Designing a minibinder against an ArsR family regulator

How does a small protein cover a surface where oily and aromatic side chains lie among charged ones and a histidine? Nonpolar groups gain from being hidden from water, while polar groups pay for burial unless they find a partner. That is the problem posed by this largely helical site on a DNA-binding transcriptional regulator of the ArsR family. Every structure and binding effect described here is a model's prediction, and none is an experimental finding.

The target sequence: MSSQQVNGSTDADSSAEGSDDDRVFKALANSTRRRMLDALKSGSCSTGQLCEHFPELDRTTVLQHLRVLERAGLVIGTRIGRERHLTLAPLPIKRIHDRWIGEYARAAVELLEELDSE

The starting binder, 67 residues long: DEEEEVEKEHKKLMKKLKKKVEEGGDSDFMKMVKKMVILMEVTSDIFGDIEAKKLMILVMKAFLKML

Modelled complex:
């Protein structure tokens, strides 16, 4: 056994950085919240309309999920009259995607070239 | 028809990778792969960008070779 595998990488990496990324990933880790994002990808809808998409959930549960998505910056609520309209905010997801996929795509090319050694 | 071929390959690799993730354990590497699968699945539905899907294909091929 070795507590050495936690030195330097766990304390410095996970706790001090990536709180925005962590918030986004935590928001995405729940299948209901991903389904809520799917419901919004076709266009905005009101909070009431969003609740109608999930008749198996009570309104309070939908609103709790909605707050998680809003705190992660993935959903934007705008008041139009007395209704609250919800819109998918794709930019935080796009930023993570471009950073992570772009970096991993470069590494993947190098790895695949090494494994196939010509 | 390039878009159709990229979409077909993306779906194929995504299915393979998701199956491997379900069969895999909870190592730190597998946790990272799980996060990447979630990210790629969500972004593929939202963006529809063929160039982004091409990059995802490269990443998925690399993960599948490591798994």
């Amino acid at each position: 056994m070795s507590s050495q595998q936690v030195n330097g990488s766990t304390d410095a990496d996970s706790s001090a950085e990536g709180s925005d990324d962590d918030r986004v990933f935590k928001a995405l880790a729940n299948s209901t919240r991903r389904r809520m994002l799917d419901a919004l990808k076709s266009g905005s809808c009101s909070t009431g309309q969003l609740c109608e998409h999930f008749p198996e959930l009570d309104r309070t549960t939908v609103l709790q999920h909605l707050r998680v998505l809003e705190r992660a910056g993935l959903v934007i609520g705008t008041r139009i009259g007395r209704e609250r309209h919800l819109t998918l905010a794709p930019l935080p997801i796009k930023r993570i995607h471009d950073r992570w996929i772009g970096e991993y795509a470069r590494a993947a090319v190098e790895l695949l070239e090494e494994l196939d050694s010509e | 028809d390039e878009e159709e071929e990229v979409e077909k390959e993306h779906k194929k690799l995504m299915k393979k990778l998701k199956k491997k993730v379900e069969e895999g354990g909870d190592s730190d590497f597998m946790k990272m792969v799980k996060k990447m699968v979630i990210l790629m699945e969500v972004t593929s539905d939202i963006f529809g960008d063929i160039e982004a899907k091409k990059l995802m294909i490269l990443v998925m091929k690399a993960f599948l070779k490591m798994l």

In the starting design, the binder's second helix lies against target residues F25, L28 and R34 and along the stretch from L88 to Y104. Its third helix covers the target from Y104 to L115. Each round makes one change to the incumbent, the best binder so far, and is judged against it.

What happens when D becomes W at position 45, in the binder's second helix?

Result: Computed binding stays about the same, and the starting design remains the incumbent. Binder D45 sits near target D38, so removing a like charge might be expected to help. The model cannot place the tryptophan variant with confidence, however, and the contacts offer no explanation.

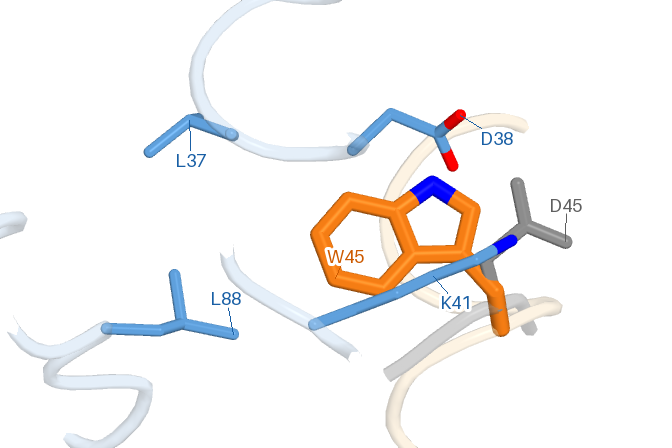
D to W at position 45, with the old side chain in gray, the new one in orange, and target residues L37, D38, K41 and L88 in blue. Dashes in these pictures mark polar contacts in a single prediction; some don't hold up in repeat predictions, and the text doesn't count them.

How does T to Y at position 43, in the same helix, fare?

Result: The design is predicted to bind better and becomes the incumbent. The threonine touches only target H97, whereas the tyrosine also reaches target I93 and K94, while binder F47 gives up its contact with I93. The broad ring probably covers this patch more fully than a short side chain can.

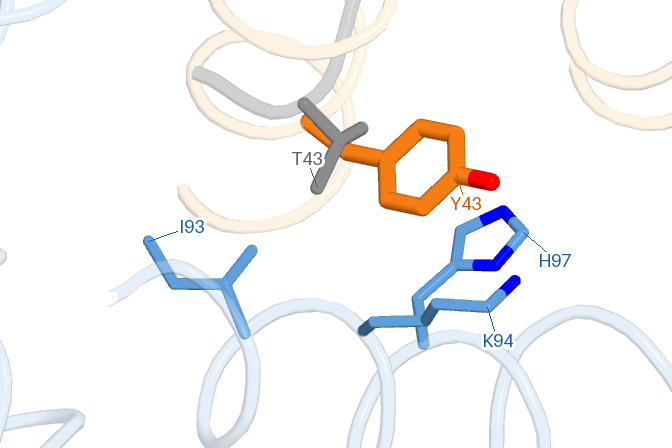
T to Y at position 43, with target I93, K94 and H97.

What about L to A at position 39, one turn away?

Result: Computed binding goes down sharply, so the leucine stays. It rests against target F25, I96, H97 and W100, and the alanine variant has no reliable predicted placement. A lone methyl group probably leaves a hollow among these large side chains.

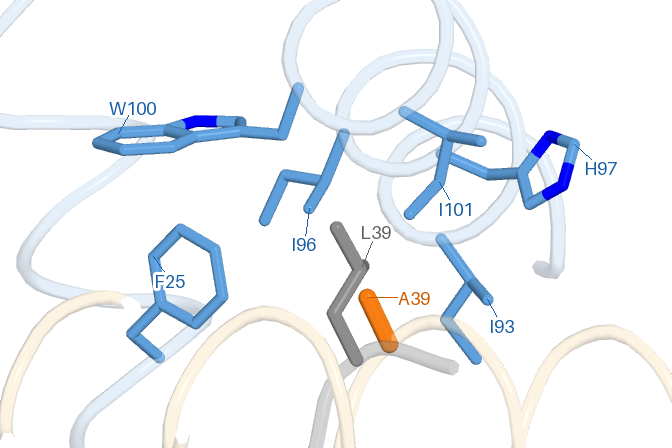
L to A at position 39, with target residues including F25, I96, H97 and W100.

Next door, what does M to Y at position 40 do?

Result: This change is predicted to be very damaging and is dropped. The methionine lies against target I101, and with tyrosine the model is unsure how the binder sits. A stiff ring with a polar tip may not fit a space that suits a flexible, nonpolar chain.

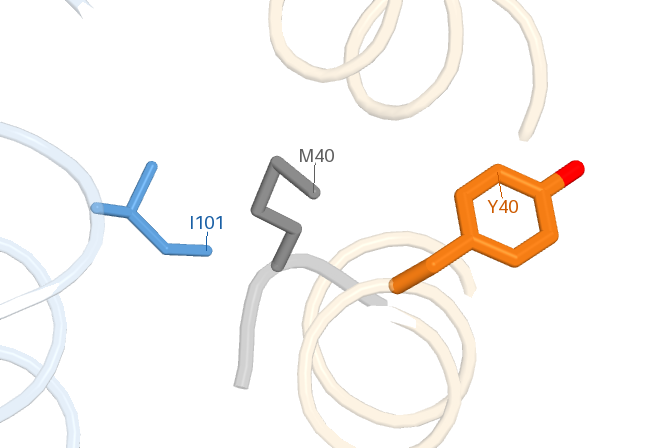
M to Y at position 40, beside target I101.

Suppose V becomes I at position 33, also in the second helix. What follows?

Result: The change is predicted to be tolerated, with no clear gain, and the incumbent stands. Neither side chain keeps a lasting contact with the target, which probably explains why the extra carbon matters so little. Binder K35 loses touch with target W100 at no evident cost.

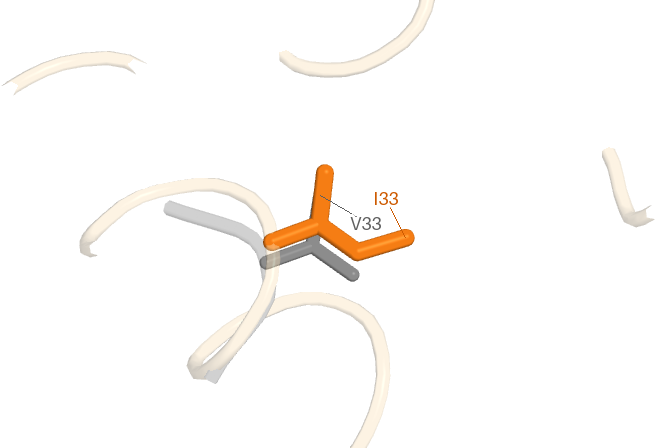
V to I at position 33, with no target residue near enough to draw.

In the third helix, what comes of M to D at position 56?

Result: By the model, this design is far more likely to bind. It becomes the incumbent, carrying both Y43 and D56. The methionine simply leans on target H97, whereas the aspartate forms a hydrogen bond with it. A carboxylate is a good acceptor for a histidine NH, so giving that ring a polar partner plausibly explains the gain. Binder M36 also picks up a contact with target F25, which may contribute.

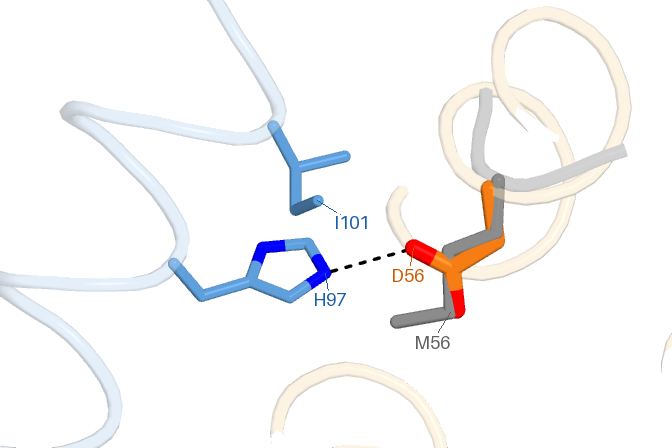
M to D at position 56, with target H97 and I101.

How does the model judge L to K at position 58, in the same helix?

Result: The variant is predicted to bind worse and is set aside. Both side chains touch target V109, so the contacts alone do not explain the loss. Lysine's slender, charged chain may be a poorer cover for valine than leucine's branched hydrocarbon.

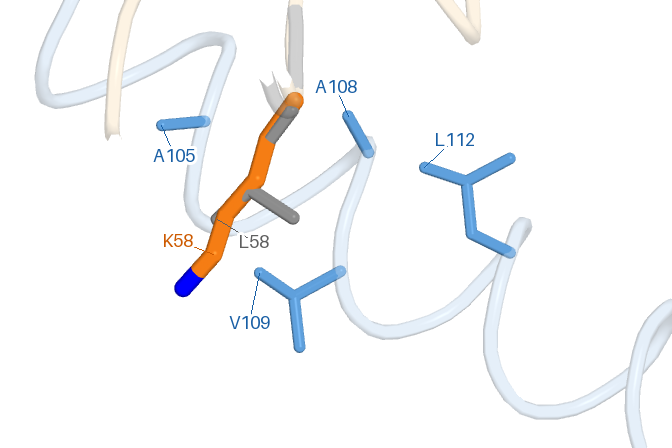
L to K at position 58, with target A105, A108, V109 and L112.

One turn further on, what is the effect of A to V at position 62?

Result: Computed binding is essentially unchanged, and the alanine is kept. Valine retains the contact with target A108 and adds target L112, but binder L58 comes away from target V109. The gain and the loss may cancel.

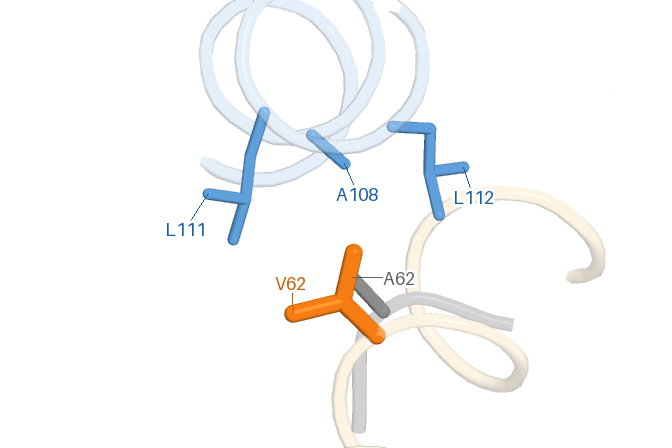
A to V at position 62, with target A108, L111 and L112.

Back in the second helix, what does M to F at position 36 bring?

Result: The design is much less likely to bind, by the model, and the methionine stays. It touches target F25, W100, I101 and Y104, and phenylalanine keeps all but F25. Binder F63 also loses target Y104, while binder K35 gains target W100. Aromatic surroundings need not call for another ring, and methionine probably bends into this space more easily.

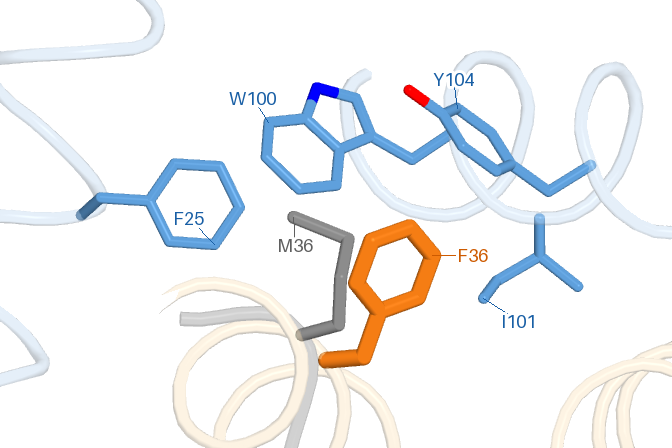
M to F at position 36, with target F25, W100, I101 and Y104.

What if A becomes L at position 52, in the third helix?

Result: Predicted binding falls steeply, and the change is discarded. The alanine only grazes target H97, and the larger leucine finds no stable contact. Elsewhere, binder M36 loses target F25 and Y104, and binder L55 loses target A105. These scattered losses suggest that the added bulk shifts how the helices sit.

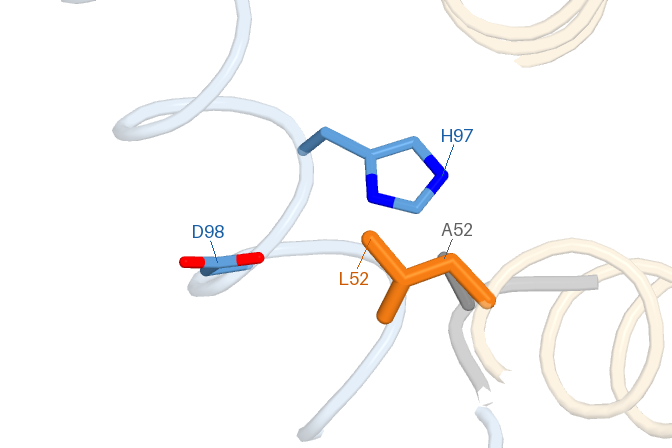
A to L at position 52, with target H97 and D98.

Near the binder's C terminus, how does K to E at position 65 turn out?

Result: The charge reversal is predicted to be damaging, so the lysine remains. It lies against target L112, whereas glutamate touches target L115 instead. Both partners are uncharged, and the cause is uncertain, though lysine's longer hydrocarbon stem may suit this surface better.

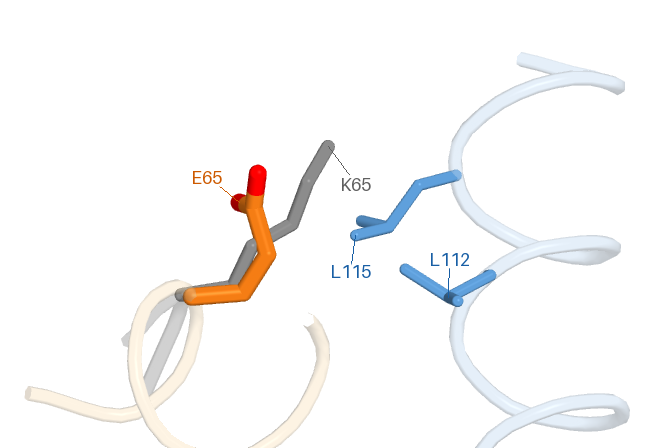
K to E at position 65, with target L112 and L115.

What would you expect from L to A at position 55, in the third helix?

Result: Computed binding goes down, and the incumbent holds. The leucine sits against target A105, while alanine only brushes target I101 and A105. The shorter side chain probably leaves this nonpolar patch partly uncovered.

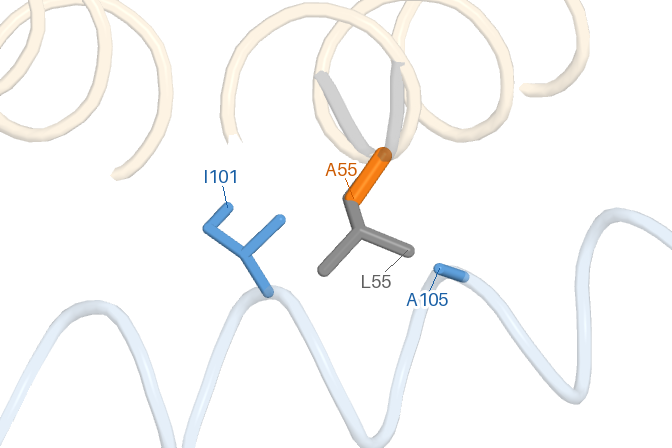
L to A at position 55, with target I101 and A105.

Returning to the second helix, what does Y to N at position 43 do?

Result: This design is predicted to bind worse, and the tyrosine is retained. Asparagine still touches target I93 and H97 but misses K94. As with the original threonine, a small polar side chain seems unable to span the patch.

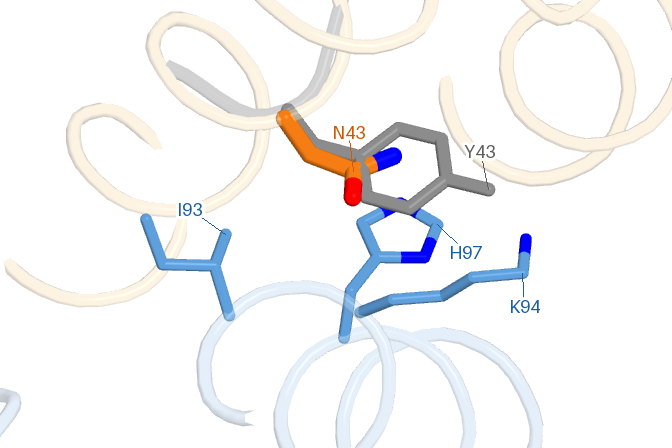
Y to N at position 43, with target I93, K94 and H97.

And what of Y to L at position 43?

Result: The change is predicted to be highly damaging and is not kept. Leucine holds target K94 and H97 but loses I93. Binder M36 also parts from target F25, and binder V42 from target L28, although binder I46 gains target P90. Since leucine fares worse than asparagine, being hydrophobic appears insufficient here. Shape may matter more, as only tyrosine, of the residues tried, meets I93, K94 and H97 together.

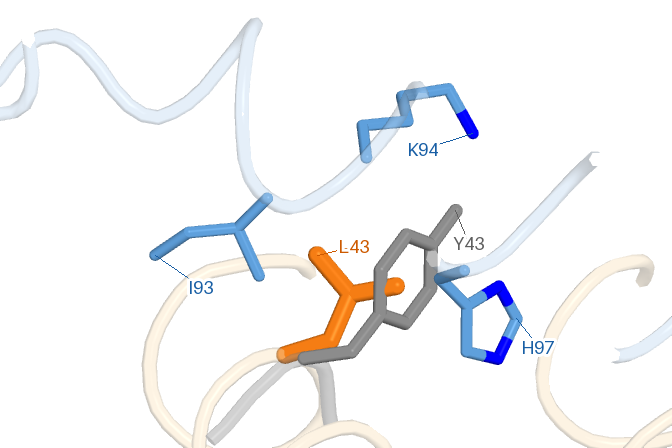
Y to L at position 43, with target I93, K94 and H97.

A turn along the same helix, what follows from I to K at position 46?

Result: By the model, binding becomes far less likely, so the isoleucine stays. It rests on L88, in a strand of the target, while the lysine variant yields no dependable arrangement of the complex. A charge is plausibly unwelcome against that leucine, especially with target K41 nearby.

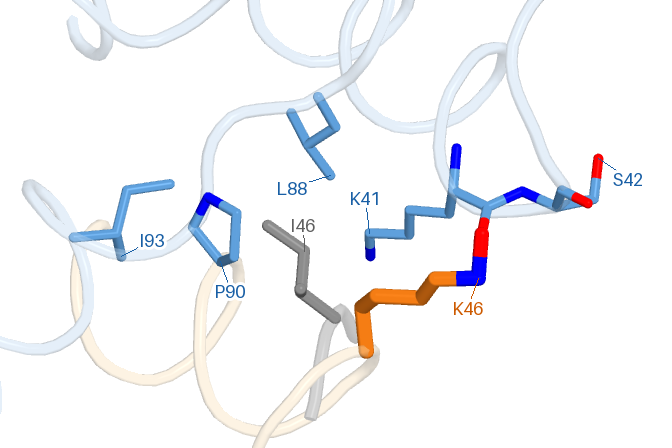
I to K at position 46, with target K41, S42, L88, P90 and I93.

Toward the other end of that helix, how does M to Q at position 32 fare?

Result: Computed binding drops a long way, and the change is rejected. The methionine lies against target Y104, whereas glutamine hydrogen bonds to it and touches target W100. Binder K35 also gains W100, but binder M36 loses target F25. The new hydrogen bond probably fails to repay the lost nonpolar packing and the cost of taking an amide out of water.

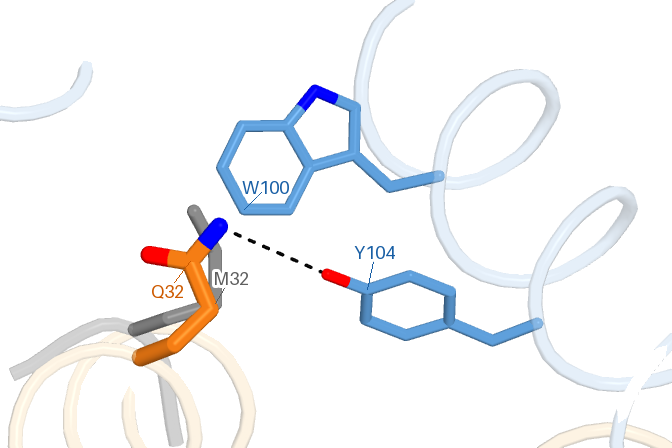
M to Q at position 32, with target W100 and Y104.

What happens with L to V at position 39, in the middle of the second helix?

Result: The variant is predicted to bind much worse, and the incumbent is unchanged. Valine touches the same target residues as leucine, F25, I96 and H97, so the contacts do not reveal the cause. Together with the alanine round, this suggests that the pocket needs leucine's reach to be filled snugly. Valine's weaker preference for helices may add to the cost.

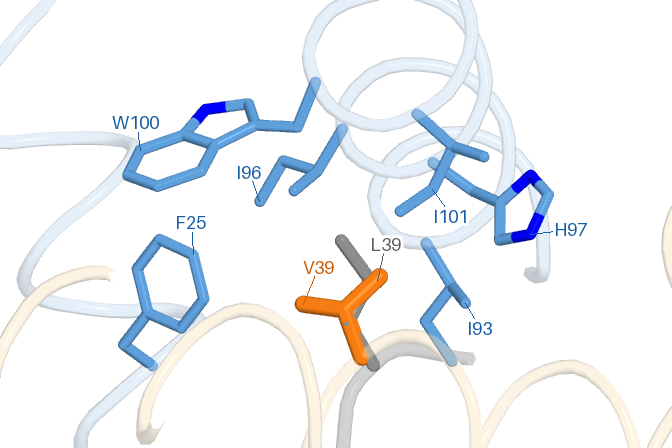
L to V at position 39, with target residues including F25, I96 and H97.

The best design overall carries two changes, T to Y at position 43 and M to D at position 56. It is predicted to bind far better than the starting design, and the model is confident of its interface.

Its sequence: DEEEEVEKEHKKLMKKLKKKVEEGGDSDFMKMVKKMVILMEVYSDIFGDIEAKKLDILVMKAFLKML

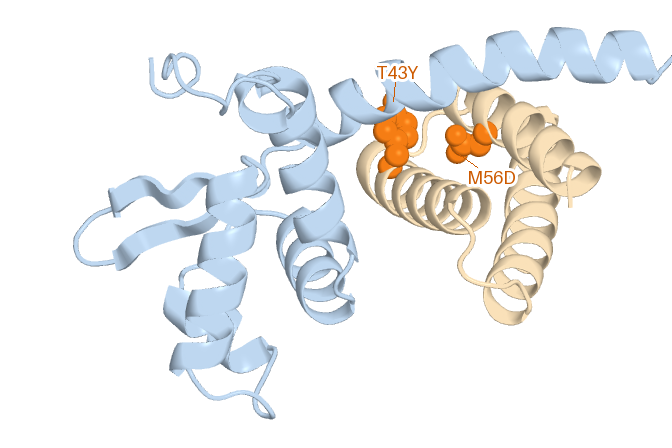
The whole final complex, with the target in pale blue, the binder in pale orange, and the changed side chains Y43 and D56 as orange spheres.

So what does this target want from a binder? The predictions favor a closely fitted nonpolar face on the second helix: M32 against target Y104, M36 among target F25, W100, I101 and Y104, L39 against target F25, I96 and H97, M40 on target I101, and I46 on target L88. On the third helix, with smaller penalties for the replacements tried, they favor L55 and L58 over target A105 and V109, and K65 beside target L112. Around target H97 they favor more specific chemistry, with a tyrosine at binder position 43 that also spans target I93 and K94, and an aspartate at position 56 that hydrogen bonds to the histidine.

The predictions argue against shortening binder L39 or L55, putting rings at positions 36 or 40, adding bulk at 52, and introducing glutamine at 32, lysine at 46 or 58, or glutamate at 65. The changes tried at 33, 45 and 62 make little predicted difference. Overall, the model favors a binder that covers the nonpolar patches with nonpolar side chains of matching size and shape, and gives the target's histidine a polar partner.